The target is a GSKIP domain-containing protein from Harpellales, possibly a single domain of it.

Target sequence: MFSANDELNETIKEHLYGISTCKMIELKDGNARALLKLLEGDELLIELSEKYYRIIEIKNSNNPNLFKLNYNYESLTALLRDSSMKFQDQMYKELVSKLEKFA

Starting minibinder: SEEELKALKFAKEILKEFKNPKENKFLKEILKEILKFYEEKGDEFRALVVRLMIKILDEEEKNQ

All structures and binding effects described here are computed estimates, and none has been tested experimentally.

## Candidate 1

What does p.Glu33Gln + p.Phe37Thr + p.Val50Leu do to the starting binder, our first template?

Result: Predicted binding is essentially unchanged. Binder positions 33 and 37, in helix 2, only graze target Tyr92 before and after mutation. In helix 3, Leu50 rests on target Leu99 as valine did, one hydrophobic side chain standing in for another. The template stays.

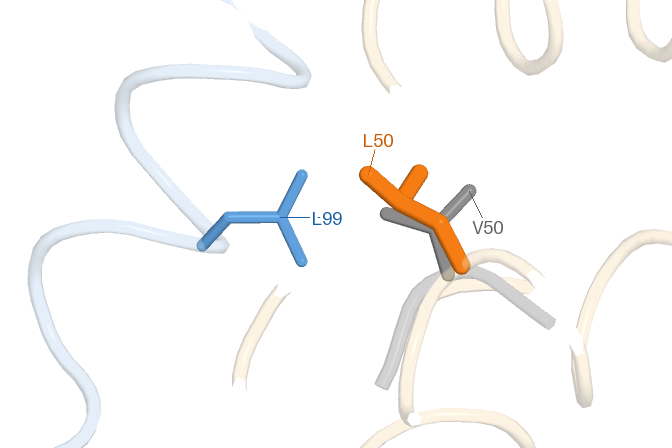
The p.Val50Leu mutation beside target Leu99, with the old side chain in gray, the new one in orange and the target in blue. In every panel, a dashed line is a polar contact in that particular model; the text goes by what most predictions agree on, which may be fewer bonds.

## Candidate 2

How does the binder respond to p.Phe10Tyr + p.Glu23Asp + p.Phe26Tyr?

Result: It ranks better and becomes the template. Both binder tyrosines keep the contacts of the phenylalanines they replace: Tyr10, in helix 1, with target Phe102, and Tyr26, in helix 2, with target Thr77, Arg81 and Met91. The shorter binder Asp23 gives up packing on target Ser75 and Ala78 but hydrogen-bonds to Thr77 as well as Ser75. A carboxylate suits these hydroxyl-bearing residues, though no mutation can be credited alone.

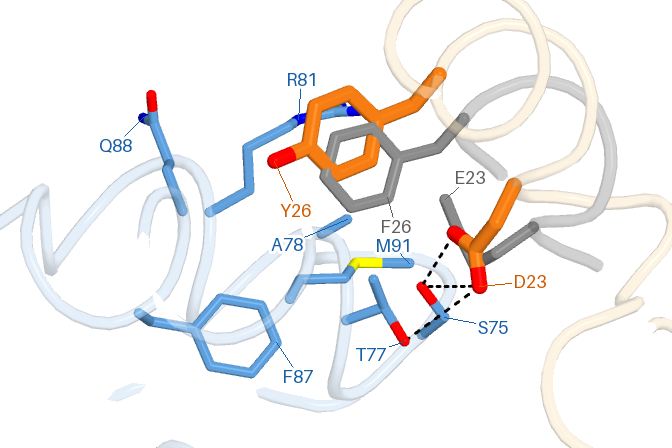
The p.Phe26Tyr and p.Glu23Asp mutations with target Ser75, Thr77, Ala78, Arg81 and Met91.

## Candidate 3

What follows from p.Ile14Phe + p.Leu27Gly, in helices 1 and 2?

Result: This candidate is expected to be a much weaker binder and is dropped. Binder Phe14 keeps isoleucine's contacts with target Lys98, Leu99 and Phe102 and also reaches Leu95. Binder Gly27, however, loses leucine's hold on target Leu95. Glycine may leave a cavity and loosen the helix, or the larger ring may crowd the interface.

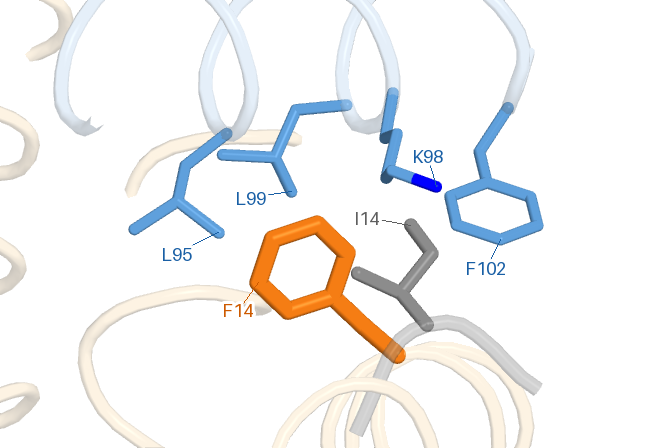
The p.Ile14Phe mutation among target Leu95, Lys98, Leu99 and Phe102.

## Candidate 4

What is the effect of p.Leu31Arg alone, in helix 2?

Result: It is predicted to diminish binding sharply, so the template stands. Binder Leu31 only brushes target Leu95, whereas arginine packs against it. Closer contact is no help here, probably because it brings a charge into hydrophobic surroundings, where shedding water is costly.

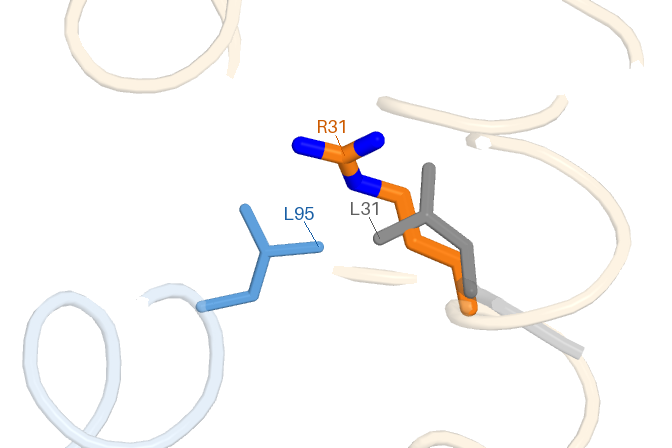
The p.Leu31Arg mutation next to target Leu95.

## Candidate 5

How does p.Asp23Ser + p.Tyr26Lys + p.Tyr38Phe fare in helix 2?

Result: It ranks far worse and is set aside. No reliable bound arrangement emerges, so the new contacts are unknown. In the template, binder Asp23 hydrogen-bonds to target Ser75 and Thr77, binder Tyr26 lies against target Arg81, and binder Tyr38 hydrogen-bonds to target Glu100. Lysine could be repelled by that arginine, and phenylalanine lacks tyrosine's hydrogen-bonding hydroxyl.

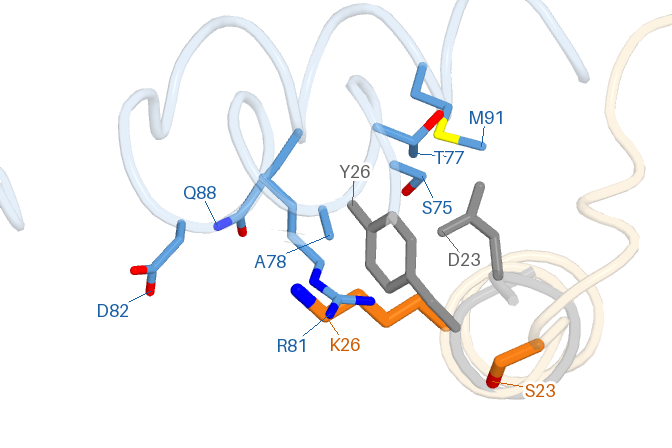
The p.Tyr26Lys and p.Asp23Ser mutations, laid onto the template's pose, near target Ser75, Thr77 and Arg81.

## Candidate 6

What happens with p.Ile34Pro + p.Val49Arg, in helices 2 and 3?

Result: Predicted binding is weaker, and neither mutation is kept. Binder Ile34 fits against target Tyr92, Leu95 and Val96, while proline meets Tyr92 and Leu99 instead. Binder Arg49 retains valine's contact with target Leu99 and adds hydrogen bonds to the backbone of target Leu99 and Phe102. These may not make up for a proline that disturbs its helix and the hydrophobic fit.

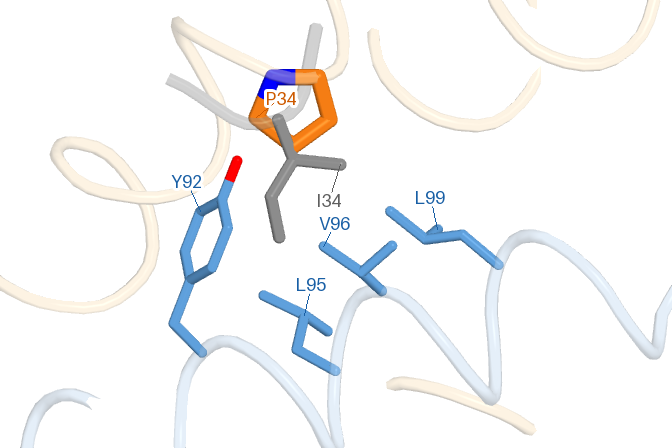
The p.Ile34Pro mutation with target Tyr92, Leu95, Val96 and Leu99.

## Candidate 7

Does p.Leu27Met, in helix 2, alter the prediction?

Result: The candidate ranks about level with the template, which is retained. Binder Met27 keeps leucine's contact with target Leu95 and extends to Met91. A flexible hydrophobic chain appears to be an adequate substitute on this greasy surface.

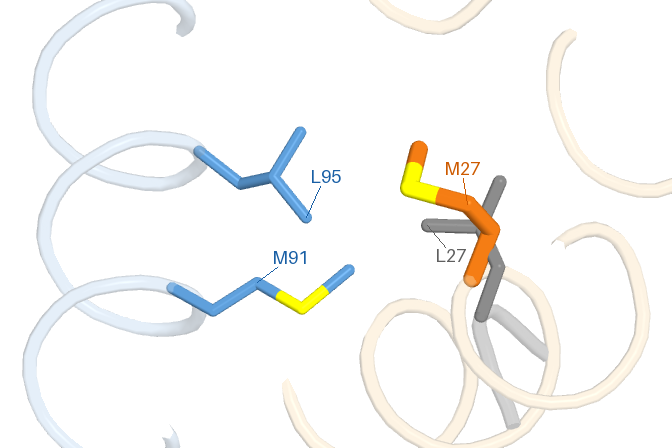
The p.Leu27Met mutation beside target Met91 and Leu95.

## Candidate 8

Where does p.Glu13Met + p.Ile14Asn + p.Arg46Asn rank?

Result: It ranks far worse and goes no further. In helix 1, binder Met13 gains a contact with target Phe102, but Asn14 loses target Lys98 and sets a polar amide against Leu99 and Phe102. In helix 3, binder Asn46 loses arginine's hydrogen bonds to the backbone of target Leu99, Glu100 and Phe102. Polarity at position 14 is a plausible cost, although it is not isolated.

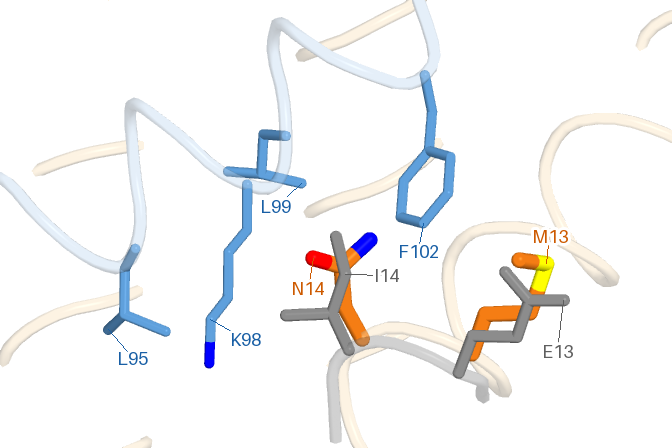
The p.Ile14Asn and p.Glu13Met mutations near target Lys98, Leu99 and Phe102.

## Candidate 9

What comes of p.Tyr10Glu + p.Asp23Gly + p.Phe37Lys?

Result: Predicted binding is much weaker, leaving the template in place. Binder Gly23 forfeits the hydrogen bonds to target Ser75 and Thr77. Binder Glu10 still meets target Phe102, but offers a charged group where an aromatic ring was. Either change could be costly. Binder position 37 remains barely in reach of target Tyr92.

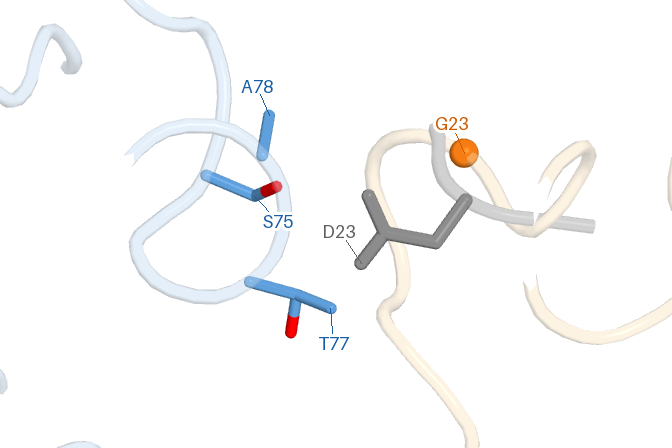
The p.Asp23Gly mutation with target Ser75, Thr77 and Ala78.

## Candidate 10

How does p.Glu13Phe + p.Arg46Glu compare with the template?

Result: The pair is predicted to diminish binding and is not adopted. Binder Phe13 reaches target Phe102, which glutamate did not steadily touch. Binder Glu46 loses arginine's backbone hydrogen bonds and rests on target Ala103 instead. An acid may be unwelcome near target Glu100 and the exposed carbonyls at the end of the target's helix.

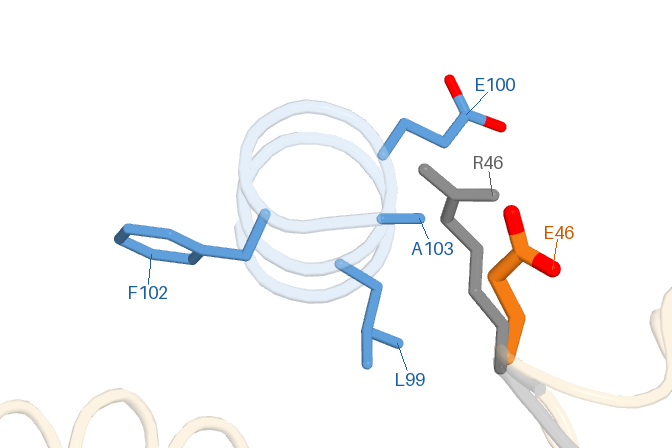
The p.Arg46Glu mutation by target Leu99, Glu100, Phe102 and Ala103.

## Candidate 11

What does p.Lys22Tyr + p.Tyr38Lys do in helix 2?

Result: A much weaker binder is expected, so both mutations are discarded. Binder Lys22 lay against target Glu74, a favorable charge pairing, while tyrosine hardly reaches it. Binder Lys38 forms a salt bridge with target Glu100 but loses tyrosine's packing on Leu99 and Glu100. An exposed salt bridge may be poor compensation for these losses.

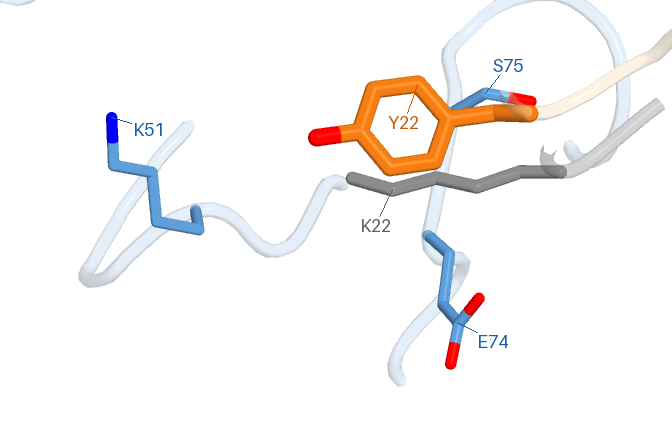
The p.Lys22Tyr mutation near target Lys51, Glu74 and Ser75.

## Candidate 12

What is the effect of p.Glu17Asp alone, in helix 1?

Result: It is predicted to boost binding and joins the template. Binder Asp17 packs against target Lys98 and forms a salt bridge with it, just as glutamate did. The shorter chain may give up less freedom on binding, but the contacts do not explain the gain. Elsewhere, binder Tyr26 shifts from target Thr77 to Ala78, a move that also accompanies neutral and unfavorable mutations.

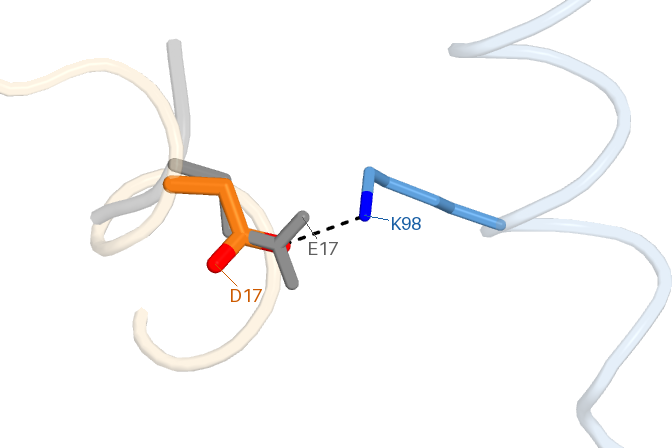
The p.Glu17Asp mutation facing target Lys98.

## Candidate 13

How does the binder take p.Tyr26Lys + p.Phe37Val + p.Met53Tyr?

Result: It ranks far worse, and the template is unchanged. The complex cannot be modeled with confidence. In the template, binder Phe37 and Met53 hardly meet the target, whereas binder Tyr26 sits on target Ala78 and Arg81. Candidate 5 also carried Lys26 and lacked a reliable pose, which makes a positive charge here the leading suspect.

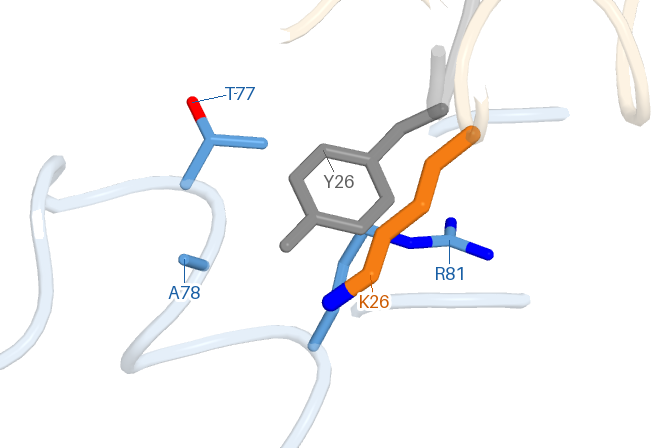
The p.Tyr26Lys mutation, laid onto the template's pose, with target Thr77, Ala78 and Arg81.

## Candidate 14

What follows from p.Tyr26Phe + p.Leu27Ile + p.Arg46Pro?

Result: Predicted binding is much weaker, and the set is rejected. Binder Phe26 trades target Ala78 for Thr77 and Met91 while keeping Arg81, much as in the starting design. Binder Ile27 largely loses leucine's packing on target Met91 and Leu95, perhaps because it branches close to the backbone. Binder Pro46 cannot donate arginine's hydrogen bonds and may distort helix 3.

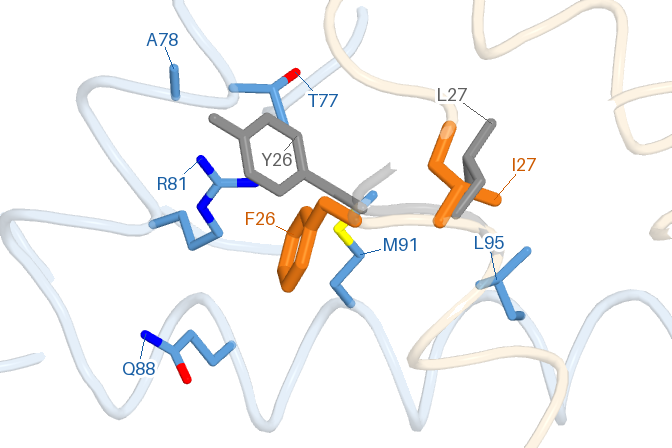
The p.Tyr26Phe and p.Leu27Ile mutations with target Thr77, Ala78, Arg81, Met91 and Leu95.

## Candidate 15

Does p.Phe37Ile + p.Arg46Ser change the ranking?

Result: Predicted binding is about the same, so the template stays. Binder Ile37 skims target Tyr92 as phenylalanine did. Binder Ser46 makes no lasting target contact, giving up the hydrogen bonds to the backbone of target Leu99 and Phe102. Arginine therefore seems dispensable, and losing its bonds is unlikely to be the whole explanation for candidates 8, 10 and 14.

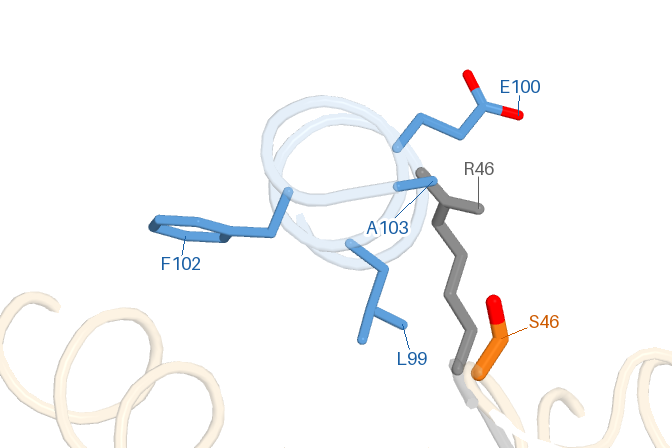
The p.Arg46Ser mutation by target Leu99, Glu100, Phe102 and Ala103.

## Candidate 16

How does p.Phe18Tyr + p.Arg46Gln fare?

Result: This candidate is expected to be a stronger binder and becomes the template. In the loop after helix 1, binder Tyr18 keeps phenylalanine's contacts with target Leu95 and Lys98. Binder Gln46 loses arginine's links to target Glu100 and Phe102, but packs on Leu99 and still hydrogen-bonds to its backbone. A neutral amide may satisfy that backbone without the cost of desolvating a charge, though either mutation could supply the gain.

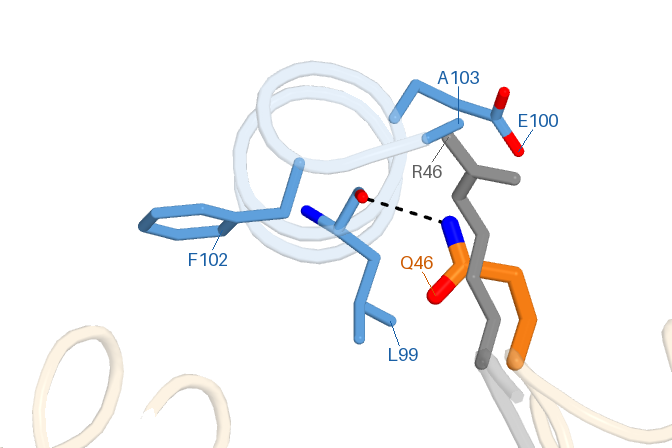
The p.Arg46Gln mutation by target Leu99, Glu100, Phe102 and Ala103.

## Candidate 17

What happens with p.Glu29Gln + p.Leu31Ile in helix 2?

Result: It ranks worse and is not carried forward. Binder Leu31 now packs on target Leu95, and isoleucine scarcely reaches it, suggesting that shape matters as well as hydrophobicity. Binder position 29 only grazes target Arg81 either way, but glutamine removes a negative charge that may attract it.

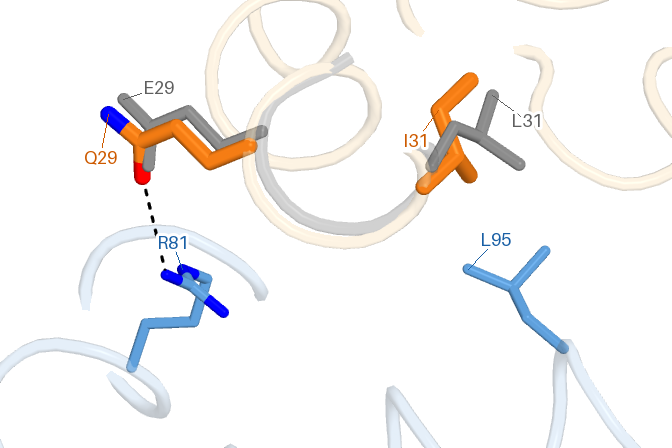
The p.Leu31Ile and p.Glu29Gln mutations with target Arg81 and Leu95.

## Candidate 18

What comes of p.Glu13His + p.Glu29Ala, in helices 1 and 2?

Result: The pair is predicted to diminish binding greatly and is dropped. Binder His13 touches target Phe102 as glutamate does in this template, and binder position 29 stays at the fringe of target Arg81. Elsewhere, binder Asp17 loses its salt bridge with target Lys98, and binder Asp23 its hydrogen bond to target Ser75. Removing the acids may shift the binder on this positively charged surface, but the local contacts say little.

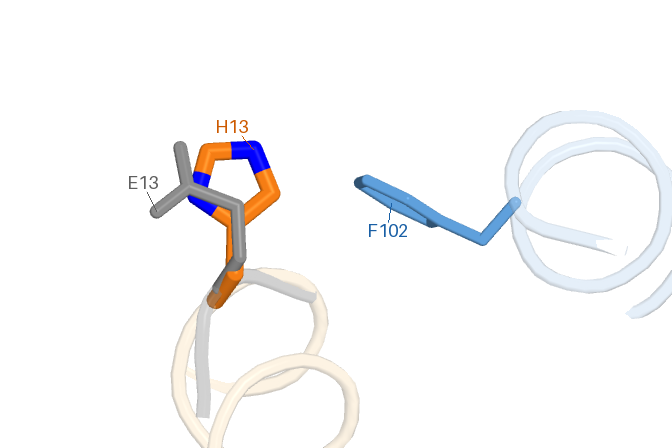
The p.Glu13His mutation beside target Phe102.

## The best design

Candidate 16 is the best overall and ranks far better than the start, with a confidently predicted interface. It carries p.Phe10Tyr + p.Glu17Asp + p.Phe18Tyr + p.Glu23Asp + p.Phe26Tyr + p.Arg46Gln.

Final sequence: SEEELKALKYAKEILKDYKNPKDNKYLKEILKEILKFYEEKGDEFQALVVRLMIKILDEEEKNQ

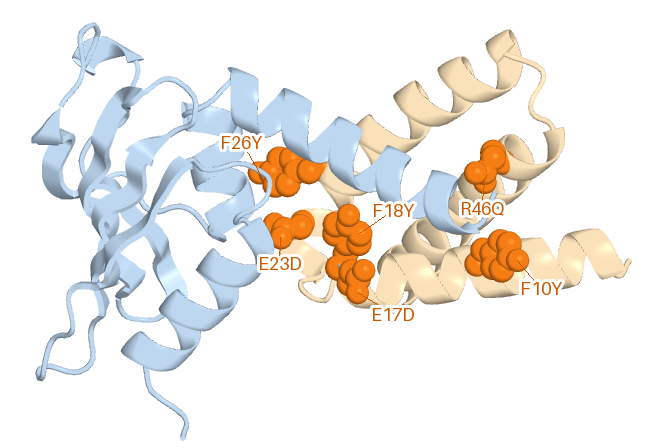
The final complex, with the target in pale blue, the binder in pale orange and side chains that differ from the start as orange spheres.

## What the predictions favor

The models favor hydrophobic cover along the target helix bearing Met91, Tyr92, Leu95, Val96, Leu99 and Phe102. Binder Ile14, Leu27, Ile30, Leu31, Ile34, Val49 and Val50 supply it, with methionine tolerated at 27 and leucine at 50. Around them, the best design places tyrosines at binder positions 10, 18 and 26, against target Phe102, Leu95 and Arg81 respectively.

At the polar edges, the predictions favor short acids: binder Asp17 for target Lys98, and binder Asp23 for target Ser75 and Thr77. Binder Gln46 offers a neutral hydrogen-bond donor to the backbone of target Leu99. Binder Lys22, Glu29 and Tyr38 seem worth retaining, while position 37 appears permissive.

The clearest change to avoid is arginine at binder position 31. Lysine at 26, asparagine or phenylalanine at 14, glycine at 23 or 27, isoleucine at 27 or 31, glutamate at 10 or 46, and proline at 34 or 46 all accompany weaker predicted binding, though only in combination with other mutations. Added contacts alone are a poor guide, and the predicted gains all come from conservative changes or swaps between polar side chains.